# A nanobody against a DUF961 domain-containing protein

The target was a DUF961 domain-containing protein, and the sequence used may represent a single domain of it. The binder was a nanobody of 118 residues.

Target sequence: MYKVVAIKNYEFTRDIIVESQNSKQQYTAFDDSDLIGNDQFSFVKEQEIYDCKLGILGEANPSGETFDVLSKEKVGKMNLLKVSNSDGDNFYLPATADIKIGSQIKLNVKRYDLLSVNNIINDRTL

Starting nanobody: QVQLVESGGGLVRPGGSLRLSCAASGSTISTYSVGWYRQAPGKQRELVARITSDGYAGYADSVKGRFTISRDNAKNAVYLQMNSLKPEDTAVYYCNADNFVKPGAYYWGQGTQVTVSS

Numbering is sequential along each chain and follows no antibody scheme. All structures and binding effects described here came from computation, not experiment.

The site combined strands and loops. It included a hydrophobic patch around target L57, Y92, P94 and L115, a second nonpolar area at F12, F30 and L35, and charged groups at D32, K110 and R111.

## A57->M and D98->E

Binder A57, in CDR2, grazed target L35, while D98, in CDR3, formed a salt bridge with target R111. The predicted outcome, relative to the starting design, was a large loss. No reliable pose emerged. Glutamate keeps the charge but reaches farther, so it may have misaligned the bridge, although methionine's bulk could also have been responsible.

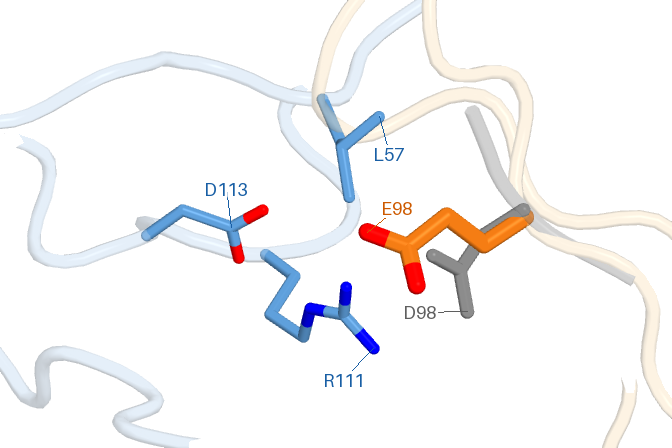
D98->E overlaid on the earlier pose, with the old side chain gray, the new one orange, and target L57, R111 and D113 blue. Here and below, any dashes link polar atoms that lie close in one sampled model; the description keeps to bonds found in a majority of the models.

## R50->Y and F100->I

In CDR2, R50 lay against target F12 and F30 and paired with D32, close to the like-charged R111. In CDR3, F100 nestled into the target's hydrophobic patch. Computationally, the variant bound far less favorably than the starting design. Its placement was uncertain, plausibly because tyrosine cannot form the salt bridge and isoleucine covers less surface than phenylalanine.

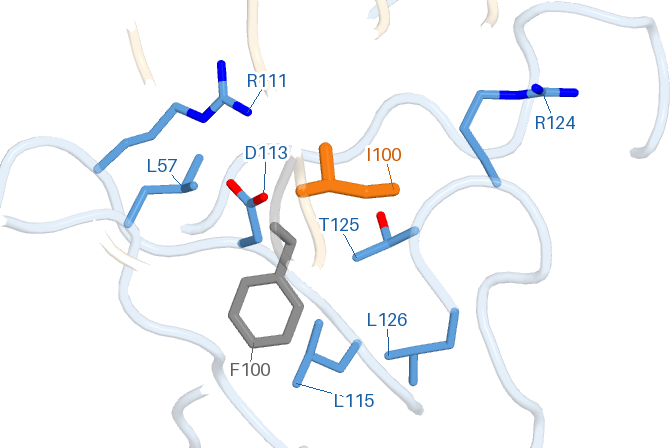
F100->I overlaid on the earlier pose, near target L57, L115 and L126.

## R50->Q and G104->R

Binder R50 supplied the charge opposite target D32, and G104, in CDR3, brushed target G58. Together, the mutations severely compromised predicted affinity. The binder found no dependable position. Neutral glutamine gives up the ion pair, and arginine may have crowded a spot previously free of any side chain.

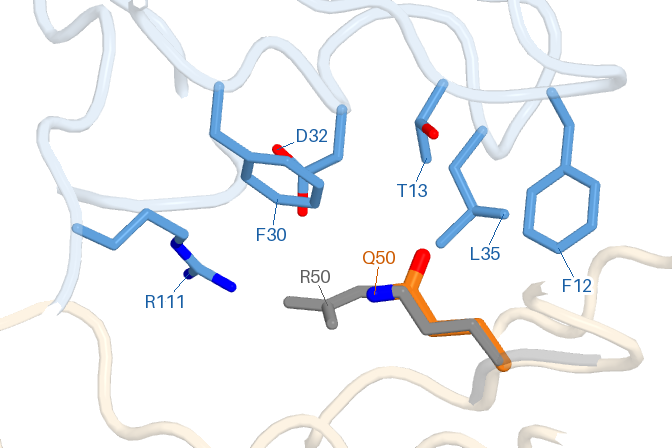
R50->Q overlaid on the earlier pose, near target F12, F30 and D32.

## Y56->N and P103->G

Y56, in CDR2, rested on target I36, and P103, in CDR3, on target P94 and T96. Versus the starting design, this variant was predicted to be the stronger binder, and it became the best design so far.

Both new residues made only light contact, N56 with target L35 and I36, and G103 with target G58 and P94. Binder T52 shifted from target R124 to L35, and G104 now formed a backbone hydrogen bond with target G58. Removing proline's constraint may have let CDR3 settle against that strand, but neither mutation was tested alone.

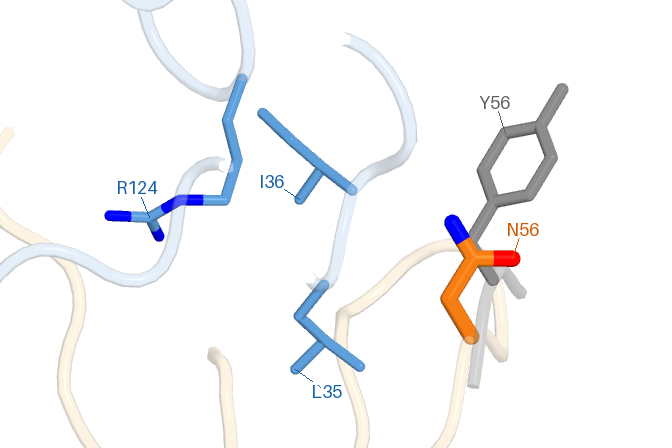
Y56->N beside target L35, I36 and R124.

## G104->A and Y106->L

Binder G104 held the backbone bond to target G58, while Y106, also in CDR3, leaned on target L57, K110 and R111. Under these mutations, predicted affinity fell sharply. No convincing complex formed. Glycine permits backbone angles and close approaches that even alanine can hinder, though this pair could not separate the two effects.

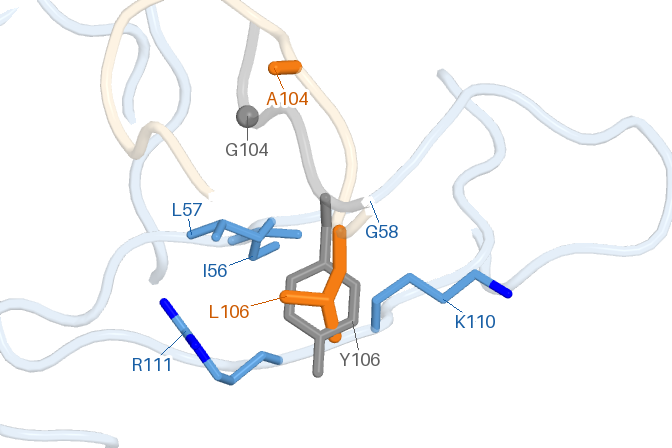
Y106->L and G104->A overlaid on the earlier pose, near target L57, G58 and K110.

## N56->T, F100->L and Y106->E

Binder N56 skimmed target L35 and I36, F100 occupied the hydrophobic patch, and Y106 covered target L57, K110 and R111. Against the best design so far, the computed result was a heavy loss. The pose was unresolved. Leucine may have underfilled the patch, and glutamate, despite the nearby positive charges, would suit target L57 poorly.

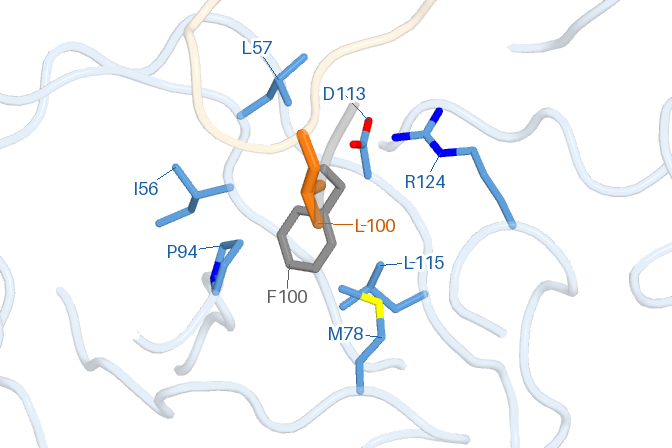
F100->L among target I56, L57, P94 and L115.

## R50->N, G58->F and Y59->I

Binder R50 bridged to target D32. Farther along CDR2, the binder's own G58 grazed target F12 and L35, and Y59 grazed target E11 and F12. In the model, this variant bound much less favorably than the best design so far. It lacked a trustworthy pose, perhaps through losing the salt bridge or forcing a ring into a glycine's space.

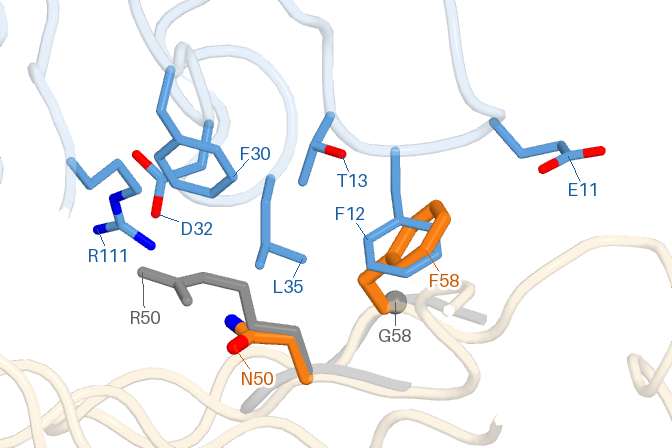
R50->N and G58->F overlaid on the earlier pose, near target F12, D32 and L35.

## Y59->F, G104->S and Y106->R

Binder Y59 sat at the interface's edge, G104 bonded to target G58, and Y106 lay against target L57, K110 and R111. These mutations left predicted affinity badly impaired. No clear binding mode remained. Arginine would bring positive charge beside two basic target residues, and serine may have disturbed the backbone bond.

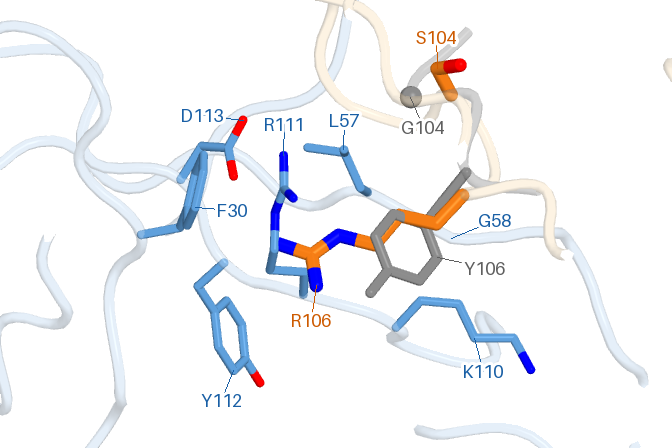
Y106->R and G104->S overlaid on the earlier pose, near target G58, K110 and R111.

## F100->G and G104->Q

Binder F100 provided the broadest nonpolar contact, and G104 met the target's backbone at G58. Versus the best design so far, this was probably a much weaker binder. It could not be placed reliably. The pair likely emptied the hydrophobic patch while adding bulk where the backbones met.

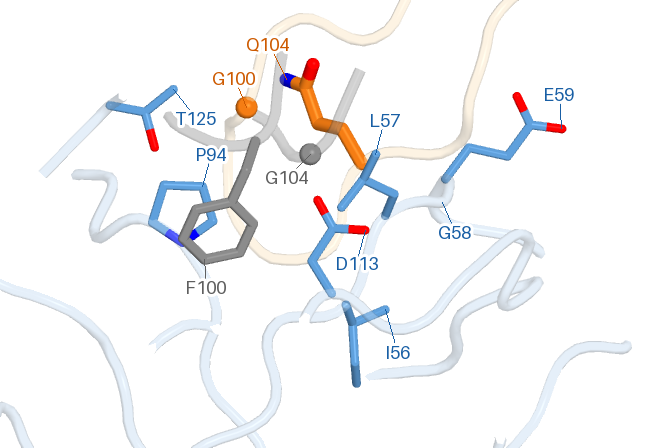
F100->G and G104->Q overlaid on the earlier pose, near target L57, G58 and P94.

## Y59->S and F100->I

Binder Y59 lightly touched target E11 and F12, whereas F100 pressed against target L57, Y92, P94 and their neighbors. Computed affinity dropped steeply. The pose was again uncertain, this time with R50 intact, suggesting that branched isoleucine could not replace the flat ring. A contribution from serine remained possible.

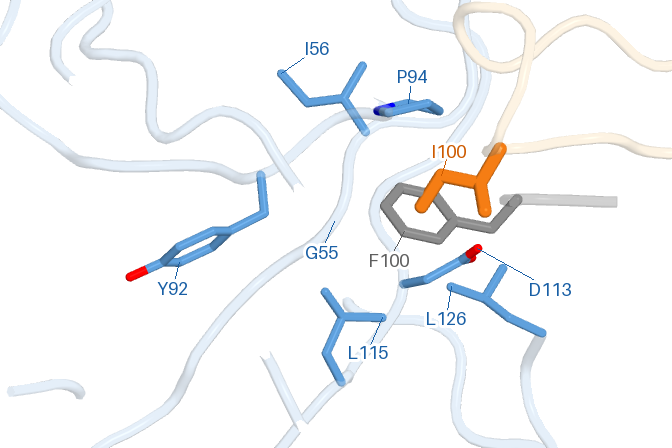
F100->I among target I56, Y92, P94 and L115.

## R50->M, N56->Y and Y59->W

Binder R50 paired with target D32, while N56 and Y59 made glancing contacts near target I36 and F12, respectively. The predicted outcome was a major loss against the best design so far. No credible pose was found. Y56 had been accommodated in the starting design, so suspicion fell more on uncharged methionine or bulky tryptophan.

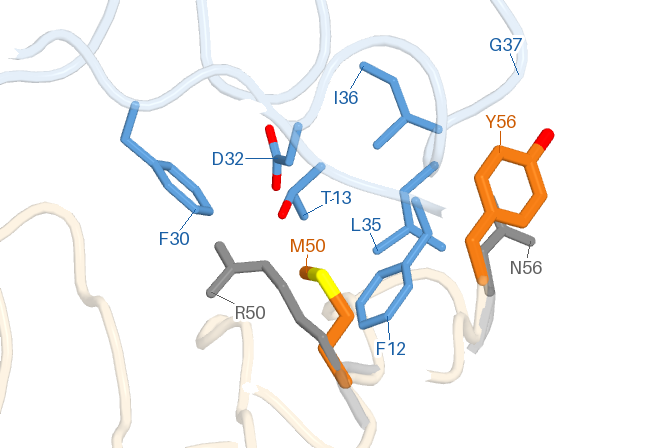
R50->M and N56->Y overlaid on the earlier pose, near target F12, D32 and I36.

## K102->E, A105->V and Y106->L

In CDR3, K102 had no persistent target contact, A105 brushed target L57, and Y106 rested on target L57, K110 and R111. Computationally, the variant bound more favorably than the best design so far and replaced it.

L106 kept those neighbors and added a backbone hydrogen bond to target K110. V105 grazed target L57 and G58, while E102 stayed out of steady contact. Binder D98 no longer sat close to the like-charged target D113. A better-seated loop may explain the gain, but no single mutation could be credited. Leucine's acceptance here pointed to G104->A as the likelier problem in their earlier pairing.

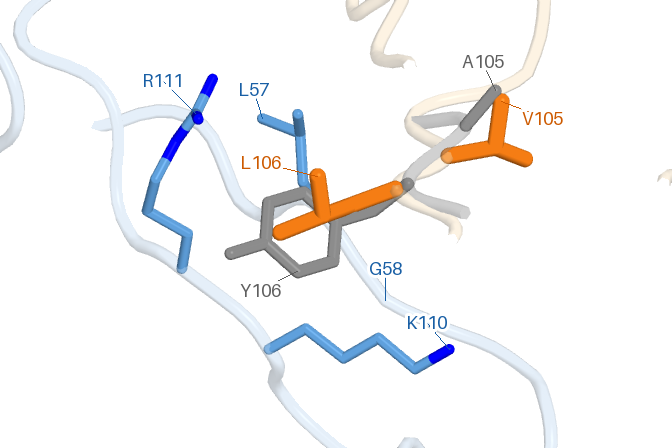
Y106->L and A105->V beside target L57, G58, K110 and R111.

## N56->Y, G104->S and L106->P

Binder N56 lay loosely near target I36, while G104 and L106 made backbone hydrogen bonds to target G58 and K110. Introduced together, the mutations greatly reduced predicted affinity. The complex had no well-defined arrangement. Proline stiffens the backbone and lacks an amide hydrogen, so with serine it may have disrupted both bonds.

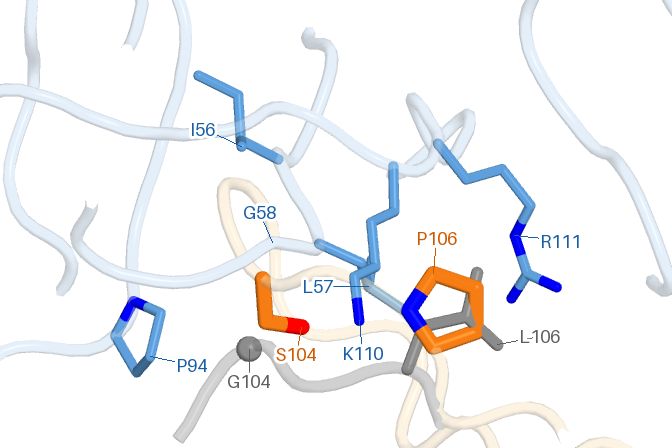
L106->P and G104->S overlaid on the earlier pose, near target G58, K110 and R111.

## R50->K and A57->I

Binder R50 combined packing on target F12 and F30 with its bridge to D32, and A57 just reached target L35. Versus the best design so far, this variant was probably the weaker binder. K50 retained the bridge and the F12 contact but traded F30 for L35, while I57 still only grazed target L35. Keeping the charge may have preserved the pose, with arginine's flat tip better suited to the aromatic surface. Isoleucine's share was unknown.

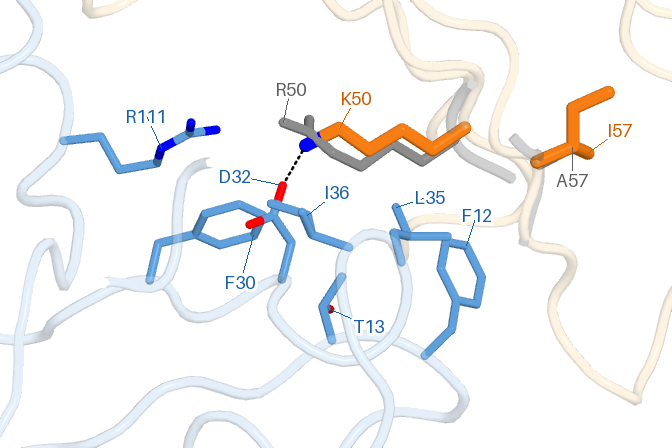
R50->K and A57->I beside target F12, F30, D32 and L35.

## T52->S and D98->A

T52, in CDR2, sat against target L35, and D98 touched target L57 while pairing with R111. Under these mutations, modelled affinity plunged. No reliable pose survived. Alanine's inability to form the salt bridge was the likelier cause, although serine also removed a methyl group near target L35.

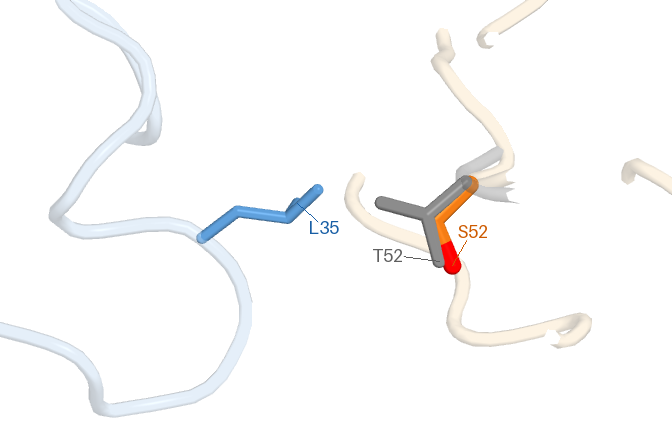
T52->S overlaid on the earlier pose, near target L35.

## T52->N and Y59->E

Binder T52 contacted target L35, and Y59 skirted target E11 and F12. Compared with the best design so far, the predicted outcome was a wash, and the mutations were not retained. N52 lightly touched target L35 and I36, and E59 only F12. Both positions were apparently peripheral enough to accept these polar replacements.

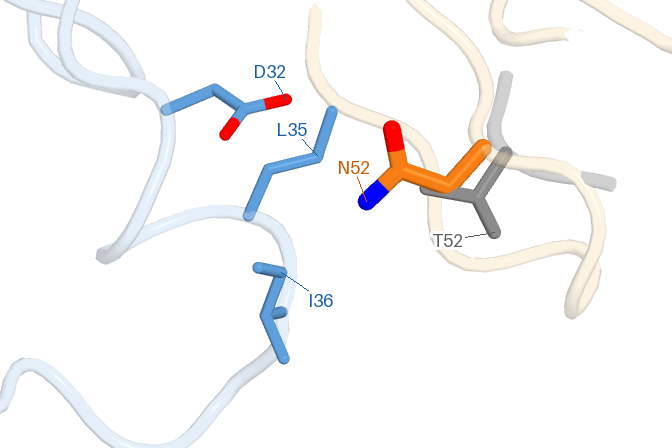
T52->N beside target D32, L35 and I36.

## T52->F and N56->T

Binder T52 rested on target L35, while N56 brushed target L35, I36 and R124. Computationally, the variant bound less favorably than the best design so far. Yet F52 lay against target L35 and R124, and T56 against I36. These added contacts did not explain the loss.

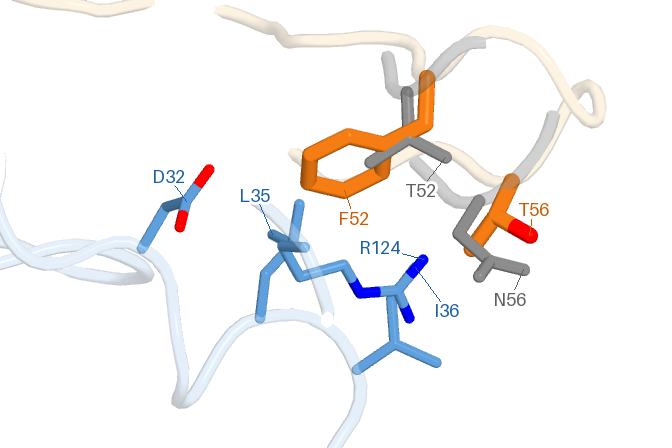
T52->F and N56->T beside target L35, I36 and R124.

## R50->P, D98->H and F100->W

Binder R50 and D98 formed the salt bridges to target D32 and R111, and F100 filled the hydrophobic patch. With all three replaced, predicted affinity was severely compromised. The binder had no convincing placement. Both bridges were presumably lost, so tryptophan's own fit could not be judged.

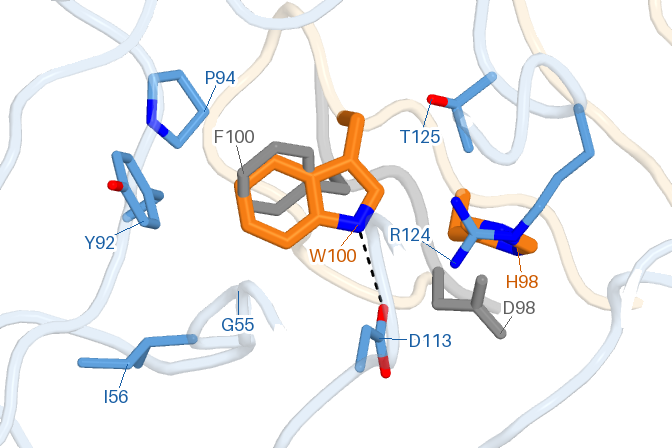
F100->W and D98->H near target Y92, P94 and D113.

## The resulting design

The best design overall carried Y56->N, K102->E, P103->G, A105->V and Y106->L. It was predicted to bind far better than the starting nanobody, with a confidently modelled interface.

Final sequence: QVQLVESGGGLVRPGGSLRLSCAASGSTISTYSVGWYRQAPGKQRELVARITSDGNAGYADSVKGRFTISRDNAKNAVYLQMNSLKPEDTAVYYCNADNFVEGGVLYWGQGTQVTVSS

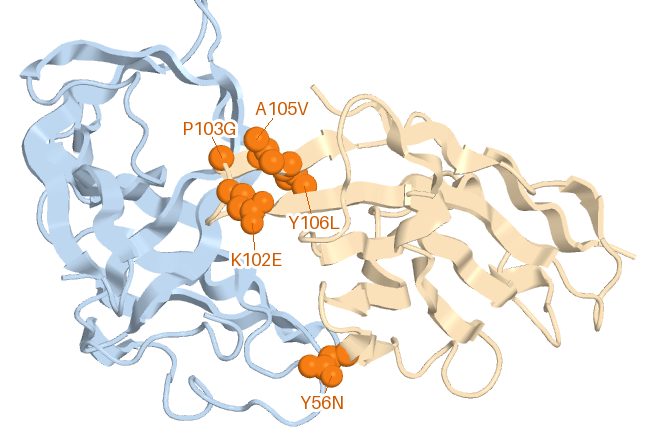
The whole final complex, with the target pale blue, the binder pale orange, and side chains that differ from the start as orange spheres.

## What this target wants from a binder

The predictions favor phenylalanine at binder position 100, against the target patch formed by G55, I56, L57, L80, Y92, L93, P94 and L115. They also favor two salt bridges: arginine at 50 to target D32, with packing on F12 and F30, and aspartate at 98 to target R111.

In the favored CDR3, G104 and L106 make backbone hydrogen bonds to target G58 and K110, with leucine also covering target L57. Binder V101 rests on target M78 and L126, and framework L47 on target F12 and T13, though neither was varied. Binder positions 52 and 59 appear more tolerant, but extra contact along CDR2 brought no predicted benefit.

The models argue against neutralizing either salt bridge, shrinking F100, adding a side chain at 104, or placing a charge or proline at 106. Because mutations always came in groups, these preferences remain inferences from recurring patterns.